# Substitutions in a minibinder against a putative 3-methyladenine DNA glycosylase

The target was a bacterial putative 3-methyladenine DNA glycosylase.

Target sequence: MPTRQDRAIADVNRTTPTSGGNPLLADAEFPDFLDLTAEEAAEQLLGCFLERTIEGERVVVRIVETEAYDQEDAASHSYRGQTARTEVMFGPAGHLYVYFTYGMHYCCNVVTGVDGYGSAALIRAAEPVTGLQSIEDRRGVTGVGATNGPAKLCQALAVDLDLRGHDLRAEPLKLLRGELGPDEEVTRTTRVGITKATEMARRFYITGNRFVSKPWVA

Starting binder sequence: MKFKDFLKKYFGITVTDDDLLDLADEHAFPPGAEDAPYMYQLNVLYEEFIANPDPAKQEEIVKEWKERQ

Predicted starting complex, target first:
Amino acid sequence: MPTRQDRAIADVNRTTPTSGGNPLLADAEFPDFLDLTAEEAAEQLLGCFLERTIEGERVVVRIVETEAYDQEDAASHSYRGQTARTEVMFGPAGHLYVYFTYGMHYCCNVVTGVDGYGSAALIRAAEPVTGLQSIEDRRGVTGVGATNGPAKLCQALAVDLDLRGHDLRAEPLKLLRGELGPDEEVTRTTRVGITKATEMARRFYITGNRFVSKPWVA
Amino acid sequence: MKFKDFLKKYFGITVTDDDLLDLADEHAFPPGAEDAPYMYQLNVLYEEFIANPDPAKQEEIVKEWKERQ
């Protein structure tokens, strides 16, 4: 429910983070669902982690909002087929599709589906787990505004085109399996800011989580 | 030249880095250029502009784009 108070992840993140990593993630595995459809993968990415390592510093965020895109979807970059820009979307699942926009920003996606089919899940928002101070320093802001949007998230994690096509099994950016908590529910609704296929319910977020970029859609 | 300087010089548009960040967040998956928000169309023009460092070609690129509007 949009009115439910977000979990107080920020309270945990206000403590001094461990620079050597989060022990709770030591046994985490790479997700096994990324070769499913973009819709199925986008929903299951909720609660998974992105672990970013920058010069020995670890930053971990938990994914709370995703959107699905595939090549049969008029809103997708892949709709018109493979180009140099979209090549990664048509590659193996579990690789990072990054694109540059508005002269200084990036958005990143996790490639989904079978190799050769252009589909991906956009990571719209995440909540900080480890390295909150580093995140806020990169963003120049505190609170939910640090990572409650896809370009904000890339800035927080220092993700740019150097990570285009990156295999998310490996350093310096790893995708790690995580689960929704017992009280967490998923909202499925329409996507943000698109002008085609606007009726398709291909946005997924953890209901009531305060880091969701657009927590309510009429 | 940065995108915000390009916008000011050729279109009289003043934006901050935060304005551009908000645009990137709001329109993270824009459609093809003709159906995209106006600011994204200007971003595509800017990418062509910086790909051609010759000042005379840059002026021509912007002029021709404006004439097609």

All structures and effects described here were predicted by a model, not measured, and real binding may differ.

## Binder helix 2 beside target Met104

The first variant carried methionine in place of binder Leu20, which only grazed target Tyr102, Met104 and His105. Per the model, this probably lowered affinity relative to the parent, meaning the best design so far. The variant could not be placed reliably on the target, so its contacts offered no explanation. A longer, unbranched side chain may have fitted this site poorly.

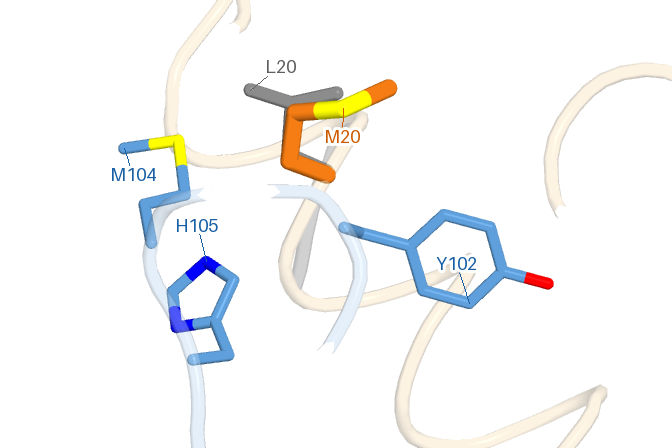
Methionine (orange) in place of binder Leu20 (gray), with target Tyr102, Met104 and His105 in blue. Each close-up shows one of several predicted models, with close polar atoms joined by dashes; only those that persist from model to model count as bonds in the text.

Valine was next tried in place of the same lightly contacting Leu20. When binding was assessed, the variant was predicted to bind about as strongly as the parent, which was retained. Val20 rested against target Tyr102 and Met104. Binder His27 and Pro37 gained contacts with target Tyr102 and Thr195, respectively, while binder Asp17 lost target Met104. A smaller branched hydrophobic residue appeared sufficient.

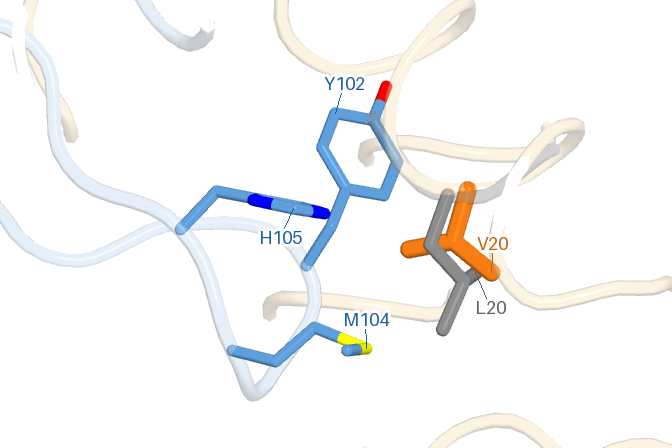
Valine in place of binder Leu20, with target Tyr102, Met104 and His105.

## The binder loop and helix 3

Tyrosine was put in place of binder Phe29, a loop residue nestled among target Tyr69, Ser76, His77, Tyr99, Asn109 and Leu122. There was reason to expect that binding became neither stronger nor weaker, and phenylalanine stayed. Tyr29 kept those neighbors and added a hydrogen bond to target Asn109, while binder Asp25 lost its packing against target Ala151. The new bond may only have repaid the cost of removing the hydroxyl from water.

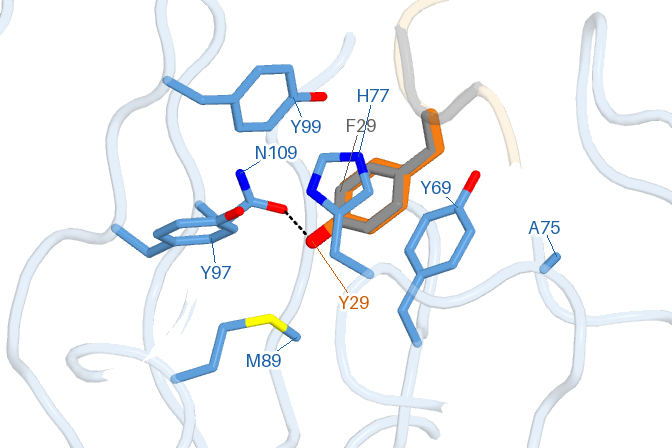
Tyrosine in place of binder Phe29, with target residues including Tyr69, His77, Tyr99 and Asn109.

In helix 3, asparagine took the place of binder Glu47, which brushed target Phe100. The substitution was expected to leave affinity essentially intact and was not adopted. Asn47 made equally marginal contact, suggesting that the charge contributed little in this parent.

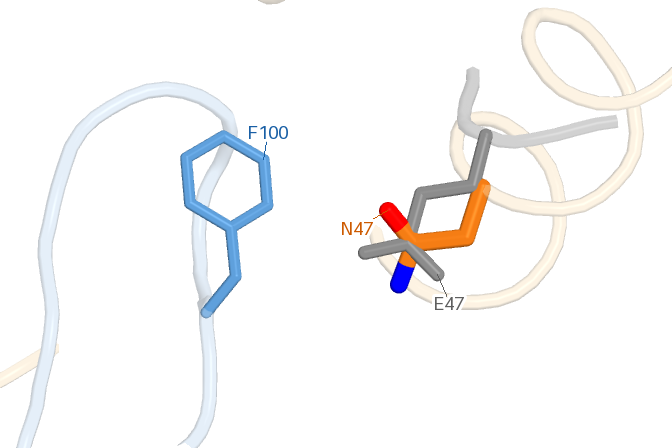
Asparagine in place of binder Glu47, with target Phe100.

Serine in place of binder Phe29 removed the ring from the target pocket around Tyr69, His77 and Tyr99. In the model, the variant behaved as a binder roughly equivalent to the parent and was set aside. Ser29 touched target Tyr69 and hydrogen-bonded to the backbone of target Ala75. Binder Ala28 and Pro30 picked up target Leu122 and His77, respectively, so neighbors may have compensated for the missing ring. Binder His27 also switched its hydrogen bond from target Gly193 to Tyr102.

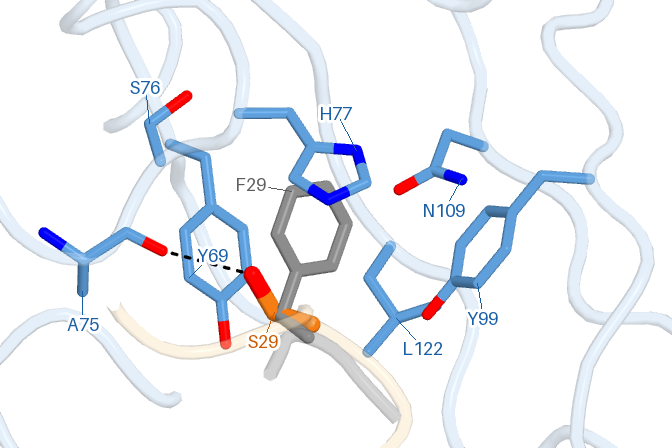
Serine in place of binder Phe29, with target residues including Tyr69, Ala75, His77 and Leu122.

## Binder helix 2 against target His105

Alanine was tested in place of binder Leu21, which lay against target His105, Ala151 and Lys152 and hydrogen-bonded to His105 through its backbone. The prediction was that recognition of the target would deteriorate should this substitution be made, so leucine remained. No dependable binding arrangement emerged. Since alanine can form the same backbone bond, the loss of leucine's nonpolar bulk was the likelier cause.

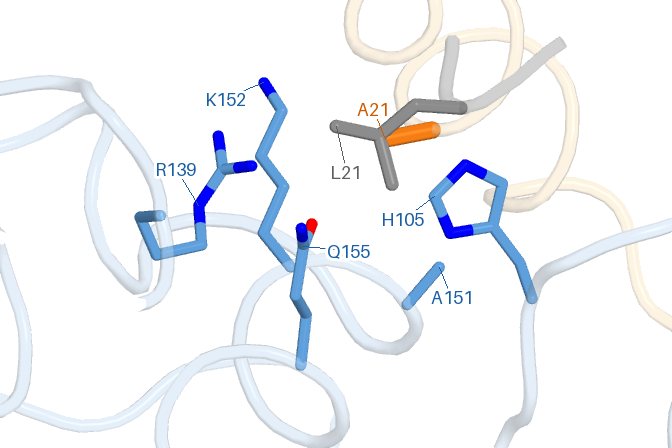
Alanine in place of binder Leu21, with target His105, Arg139, Ala151, Lys152 and Gln155.

Glutamate in place of binder Leu20 introduced a charge where leucine had skimmed target Tyr102, Met104 and His105. Per the model, this probably lowered affinity greatly, and it was discarded. The bound geometry was uncertain, but a carboxylate is costly to shield from water among nonpolar groups. Together with methionine and valine, the result suggested a preference for a branched hydrophobic residue here.

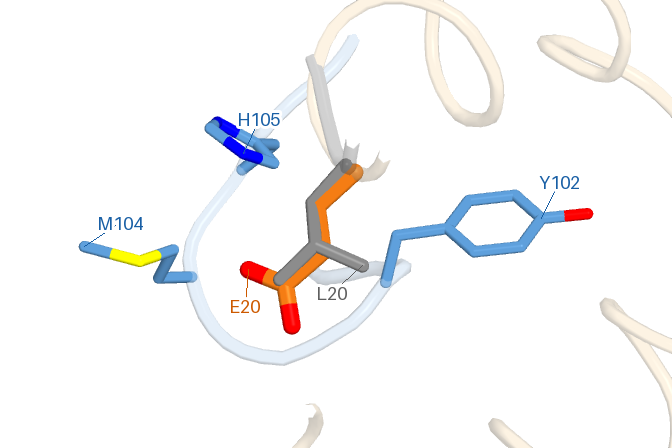
Glutamate in place of binder Leu20, with target Tyr102, Met104 and His105.

Another variant had lysine in place of binder Ala24, whose methyl group sat against target His105. It was predicted to bind far less strongly than the parent and was dropped. The model settled on no trustworthy complex. A long cationic side chain probably lacked room where the helix approached the target, and nearby target Arg124 may have repelled it.

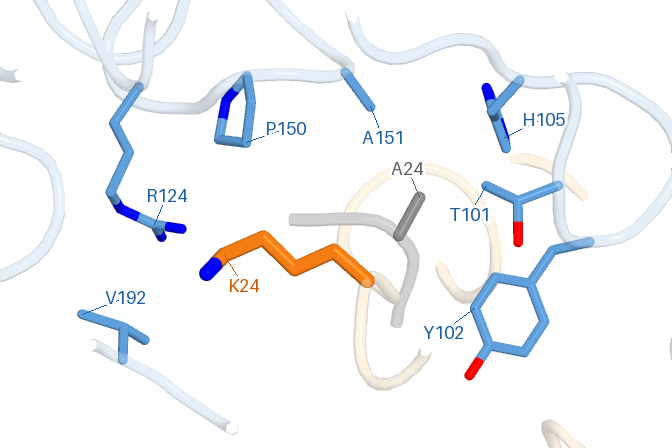
Lysine in place of binder Ala24, laid onto the parent's pose, with target residues including Tyr102, His105, Arg124 and Pro150.

## The junction of binder helix 2 and the loop

Threonine was introduced in place of binder Phe29, in the pocket lined by target Tyr69, His77, Tyr99 and their neighbors. There was reason to expect binding of about the same strength, and the parent stood. Thr29 retained contact with target Tyr69 and His77, and its backbone hydrogen-bonded to target Tyr99. That bond may have offset the reduced packing.

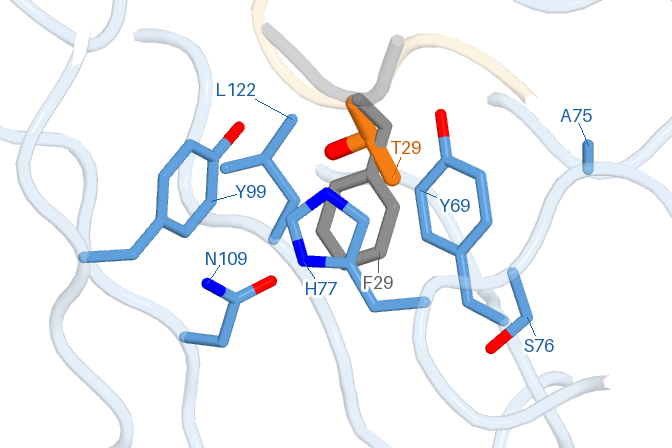
Threonine in place of binder Phe29, with target residues including Tyr69, His77 and Tyr99.

Glutamate was put in place of binder Asp25. The aspartate lay along target Gly149 to Lys152, hydrogen-bonded to the backbone of Ala151 and Lys152, and formed a salt bridge with Lys152. The substitution was expected to raise affinity, and this variant became the parent.

Glu25 kept those hydrogen bonds, as well as one from its own backbone to target Arg124, but lost the salt bridge. Neither it nor binder Leu21 now packed against target Ala151. Elsewhere, binder His27 met target Tyr102, and binder Glu34 and Asp35 formed salt bridges with target Arg80. A carboxylate suits the exposed backbone amides at the start of a helix, and the extra methylene may have preserved this pairing while letting the binder loop settle more favorably.

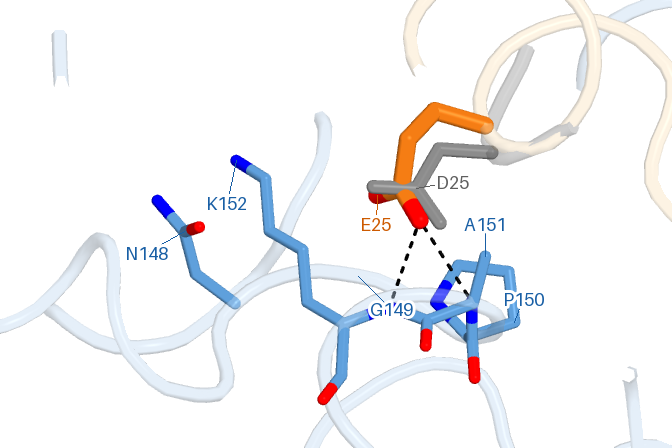
Glutamate in place of binder Asp25, with target Asn148, Gly149, Pro150, Ala151 and Lys152.

Methionine was then tried in place of binder Phe29, which in this parent contacted target Tyr69, Ser76, His77, Met89, Tyr97, Tyr99 and Asn109. The modelled variant behaved much like the parent and was not kept. Met29 held on to target Tyr69, His77 and Tyr99, although binder Asp35 lost its salt bridge with target Arg80. Partial filling of the pocket again seemed adequate.

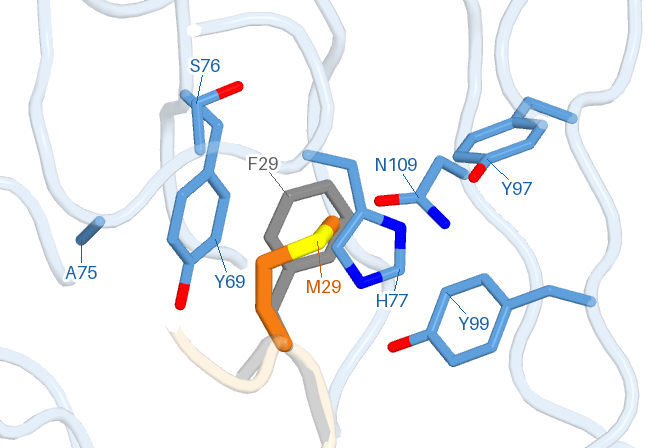
Methionine in place of binder Phe29, with target residues including Tyr69, His77, Tyr97 and Tyr99.

Glutamate took the place of binder Asp22, a helix 2 residue with no persistent target contact. Should this change be made, the model indicated, recognition would continue largely unaltered, and aspartate was kept. Glu22 likewise found no lasting partner, so the added length presumably had nothing to act on.

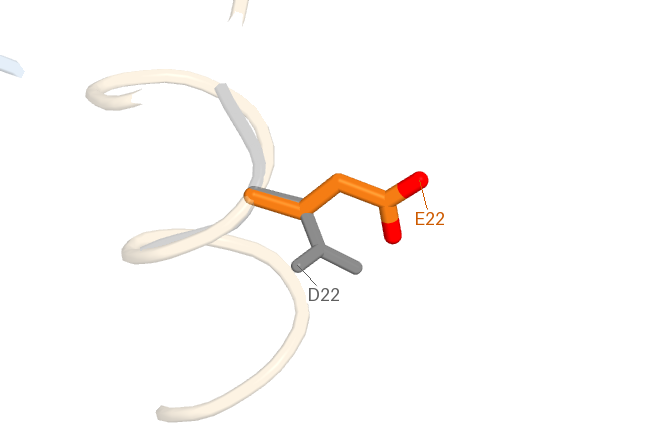
Glutamate in place of binder Asp22, with no target residue near enough to be drawn.

Alanine in place of binder Leu21 was revisited in the Glu25 parent, where the leucine touched target His105 and Lys152. Per the model, it probably reduced affinity sharply, and it was rejected. Once more the binder had no well-defined position on the target. Losses in both parents suggested that this leucine helped anchor helix 2.

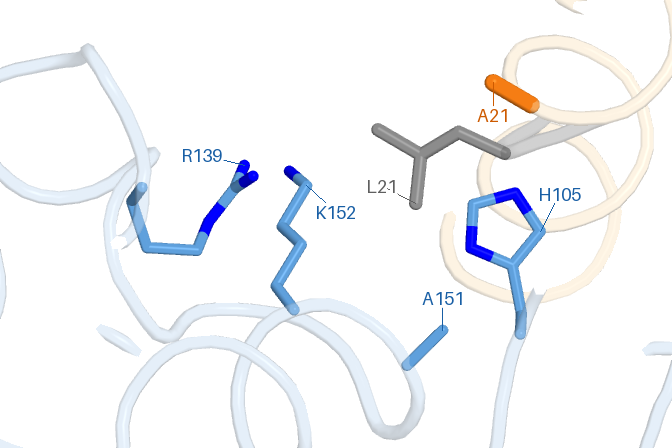
Alanine in place of binder Leu21, with target His105, Arg139, Ala151 and Lys152.

Glutamine was tested in place of binder Pro30, a loop residue whose backbone hydrogen-bonded to target His77. On assessment, the variant was predicted to bind much more strongly than the parent, and it was carried forward.

Gln30 preserved that bond and added hydrogen bonds to target Thr195 and the backbone of target Gly193. Binder His27 moved its hydrogen bond from Gly193 to target Tyr102, binder Pro31 reached target Ala75, and binder Leu21 regained target Ala151. Binder Phe29 lost a backbone bond to target Tyr99, and binder Asp35 lost target Arg80. Unlike proline, glutamine has a side-chain amide that donates and accepts hydrogen bonds, and the gain plausibly came from bridging separate target loops.

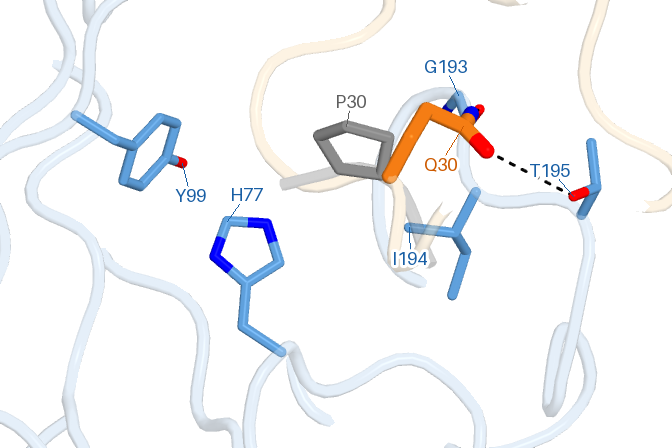
Glutamine in place of binder Pro30, with target His77, Tyr99, Gly193, Ile194 and Thr195.

## Binder helix 3 at target Tyr102

With Glu25 and Gln30 present, isoleucine was put in place of binder Met39, which made only glancing contact with target Tyr102. There was reason to expect much weaker binding, and methionine stayed. Ile39 did pack against Tyr102, but binder His27 and the backbone of binder Tyr40 lost their hydrogen bonds to it, with His27 returning to target Gly193. Binder Ala28 also left target Pro150. Branching close to the backbone may have disturbed the helix or the arrangement around the target tyrosine.

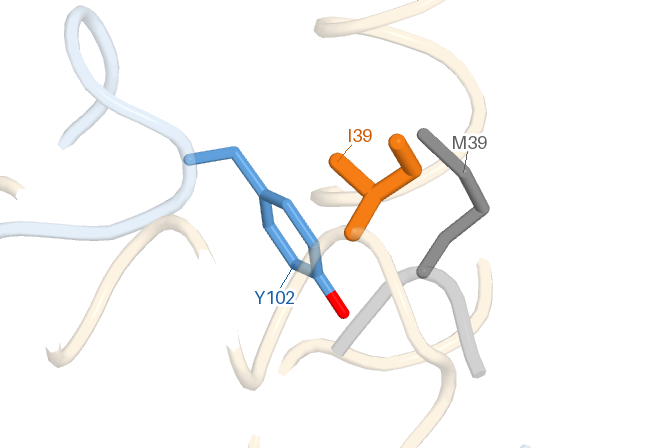
Isoleucine in place of binder Met39, with target Tyr102.

Isoleucine was also tried in place of binder Tyr40, which lay against target Tyr102 and bonded to it through the binder backbone. This was expected to lower affinity substantially and was not adopted. Ile40 still touched Tyr102, but the hydrogen bond disappeared, and binder His27 again shifted from Tyr102 to target Gly193. Binder Phe3 and Leu21 lost target Gly103 and Ala151, respectively. Nonpolar contact alone apparently could not replace the aromatic ring and the surrounding hydrogen bonds.

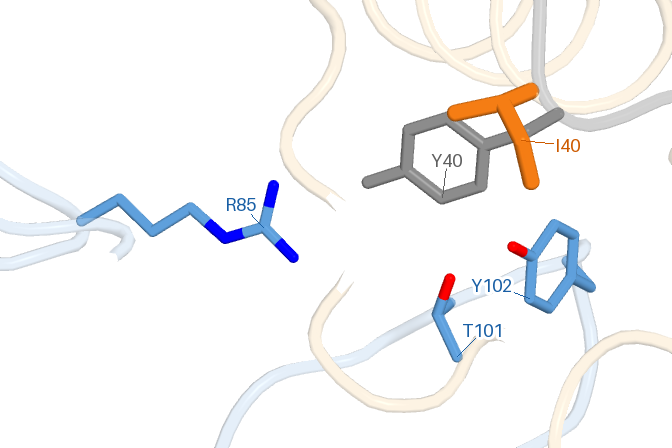
Isoleucine in place of binder Tyr40, with target Arg85, Thr101 and Tyr102.

## The binder loop beside target His77

Methionine in place of binder Phe29 was retested in the Gln30 parent, where the ring met target Tyr69, Ser76, His77, Tyr97, Tyr99 and Leu122. In the prediction, the variant behaved as a near-equivalent binder, and phenylalanine was retained. Met29 contacted target Tyr69, His77 and Tyr99, while binder Glu26 gained target Gly193 and binder Ala28 lost target Pro150. The ring's wider contacts appeared dispensable here too.

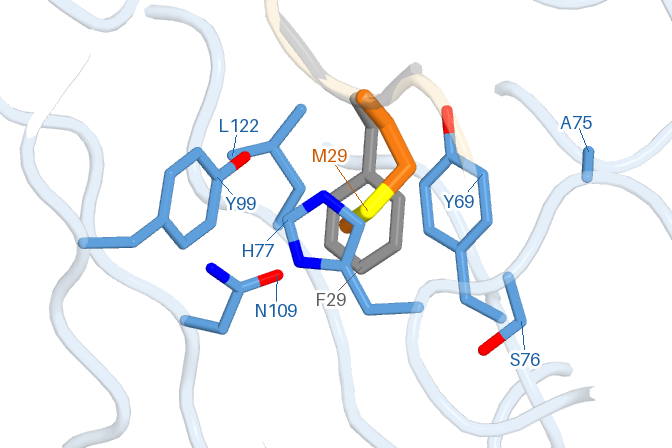
Methionine in place of binder Phe29, with target residues including Tyr69, His77, Tyr99 and Leu122.

Methionine was introduced in place of binder Pro31, which rested on target Ala75. The model indicated that recognition would improve should this substitution be made, and it was kept. Met31 extended across target Ala75, Ser76 and His77, and binder Glu47 gained a salt bridge with target Arg85. The longer, flexible side chain probably covered the target loop more fully, although freeing the backbone from proline may also have helped.

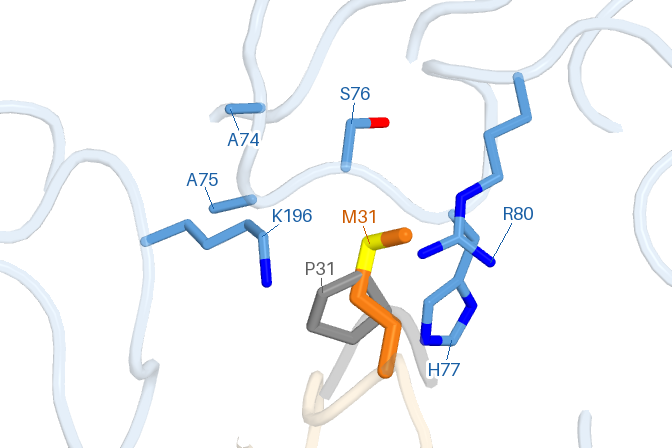
Methionine in place of binder Pro31, with target Ala74, Ala75, Ser76, His77, Arg80 and Lys196.

## The whole interface

The best design combined Glu25, Gln30 and Met31. It was predicted to bind far more strongly than the starting binder, and its interface was modelled with confidence.

Final binder sequence: MKFKDFLKKYFGITVTDDDLLDLAEEHAFQMGAEDAPYMYQLNVLYEEFIANPDPAKQEEIVKEWKERQ

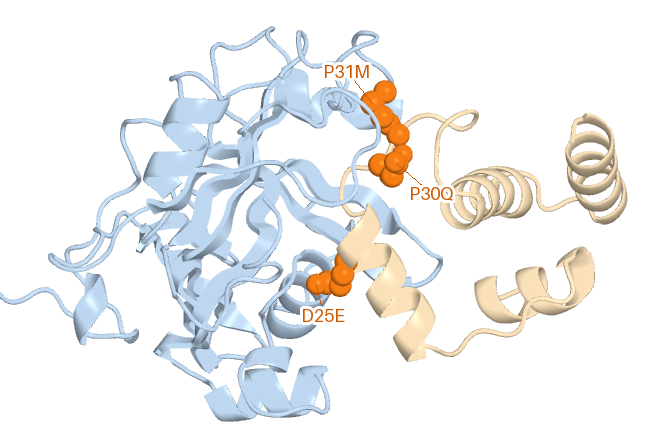
The final complex, with the target in pale blue, the binder in pale orange and the substituted side chains Glu25, Gln30 and Met31 as orange spheres.

Along binder helix 2, the predictions favored leucine or valine at position 20 beside target Met104, and leucine at 21 and a small alanine at 24 against target His105. Position 25 was best served by glutamate, bonding to the backbone of target Ala151 and Lys152. In the binder loop, they favored a hydrogen-bonding glutamine at 30, reaching target Gly193 and Thr195, and a flexible nonpolar methionine at 31, covering target Ala75 to His77. Around target Tyr102, they favored keeping binder Met39 and Tyr40, with binder Phe3, Leu23, His27 and Asn43 supplying further contacts that were not tested by substitution.

Binder position 29 tolerated aromatic, nonpolar and small polar residues despite its extensive contacts, and the conservative changes at 22 and 47 made little predicted difference. The predictions argued against methionine or a negative charge at 20, trimming 21 to alanine, a bulky lysine at 24, and isoleucine at 39 or 40.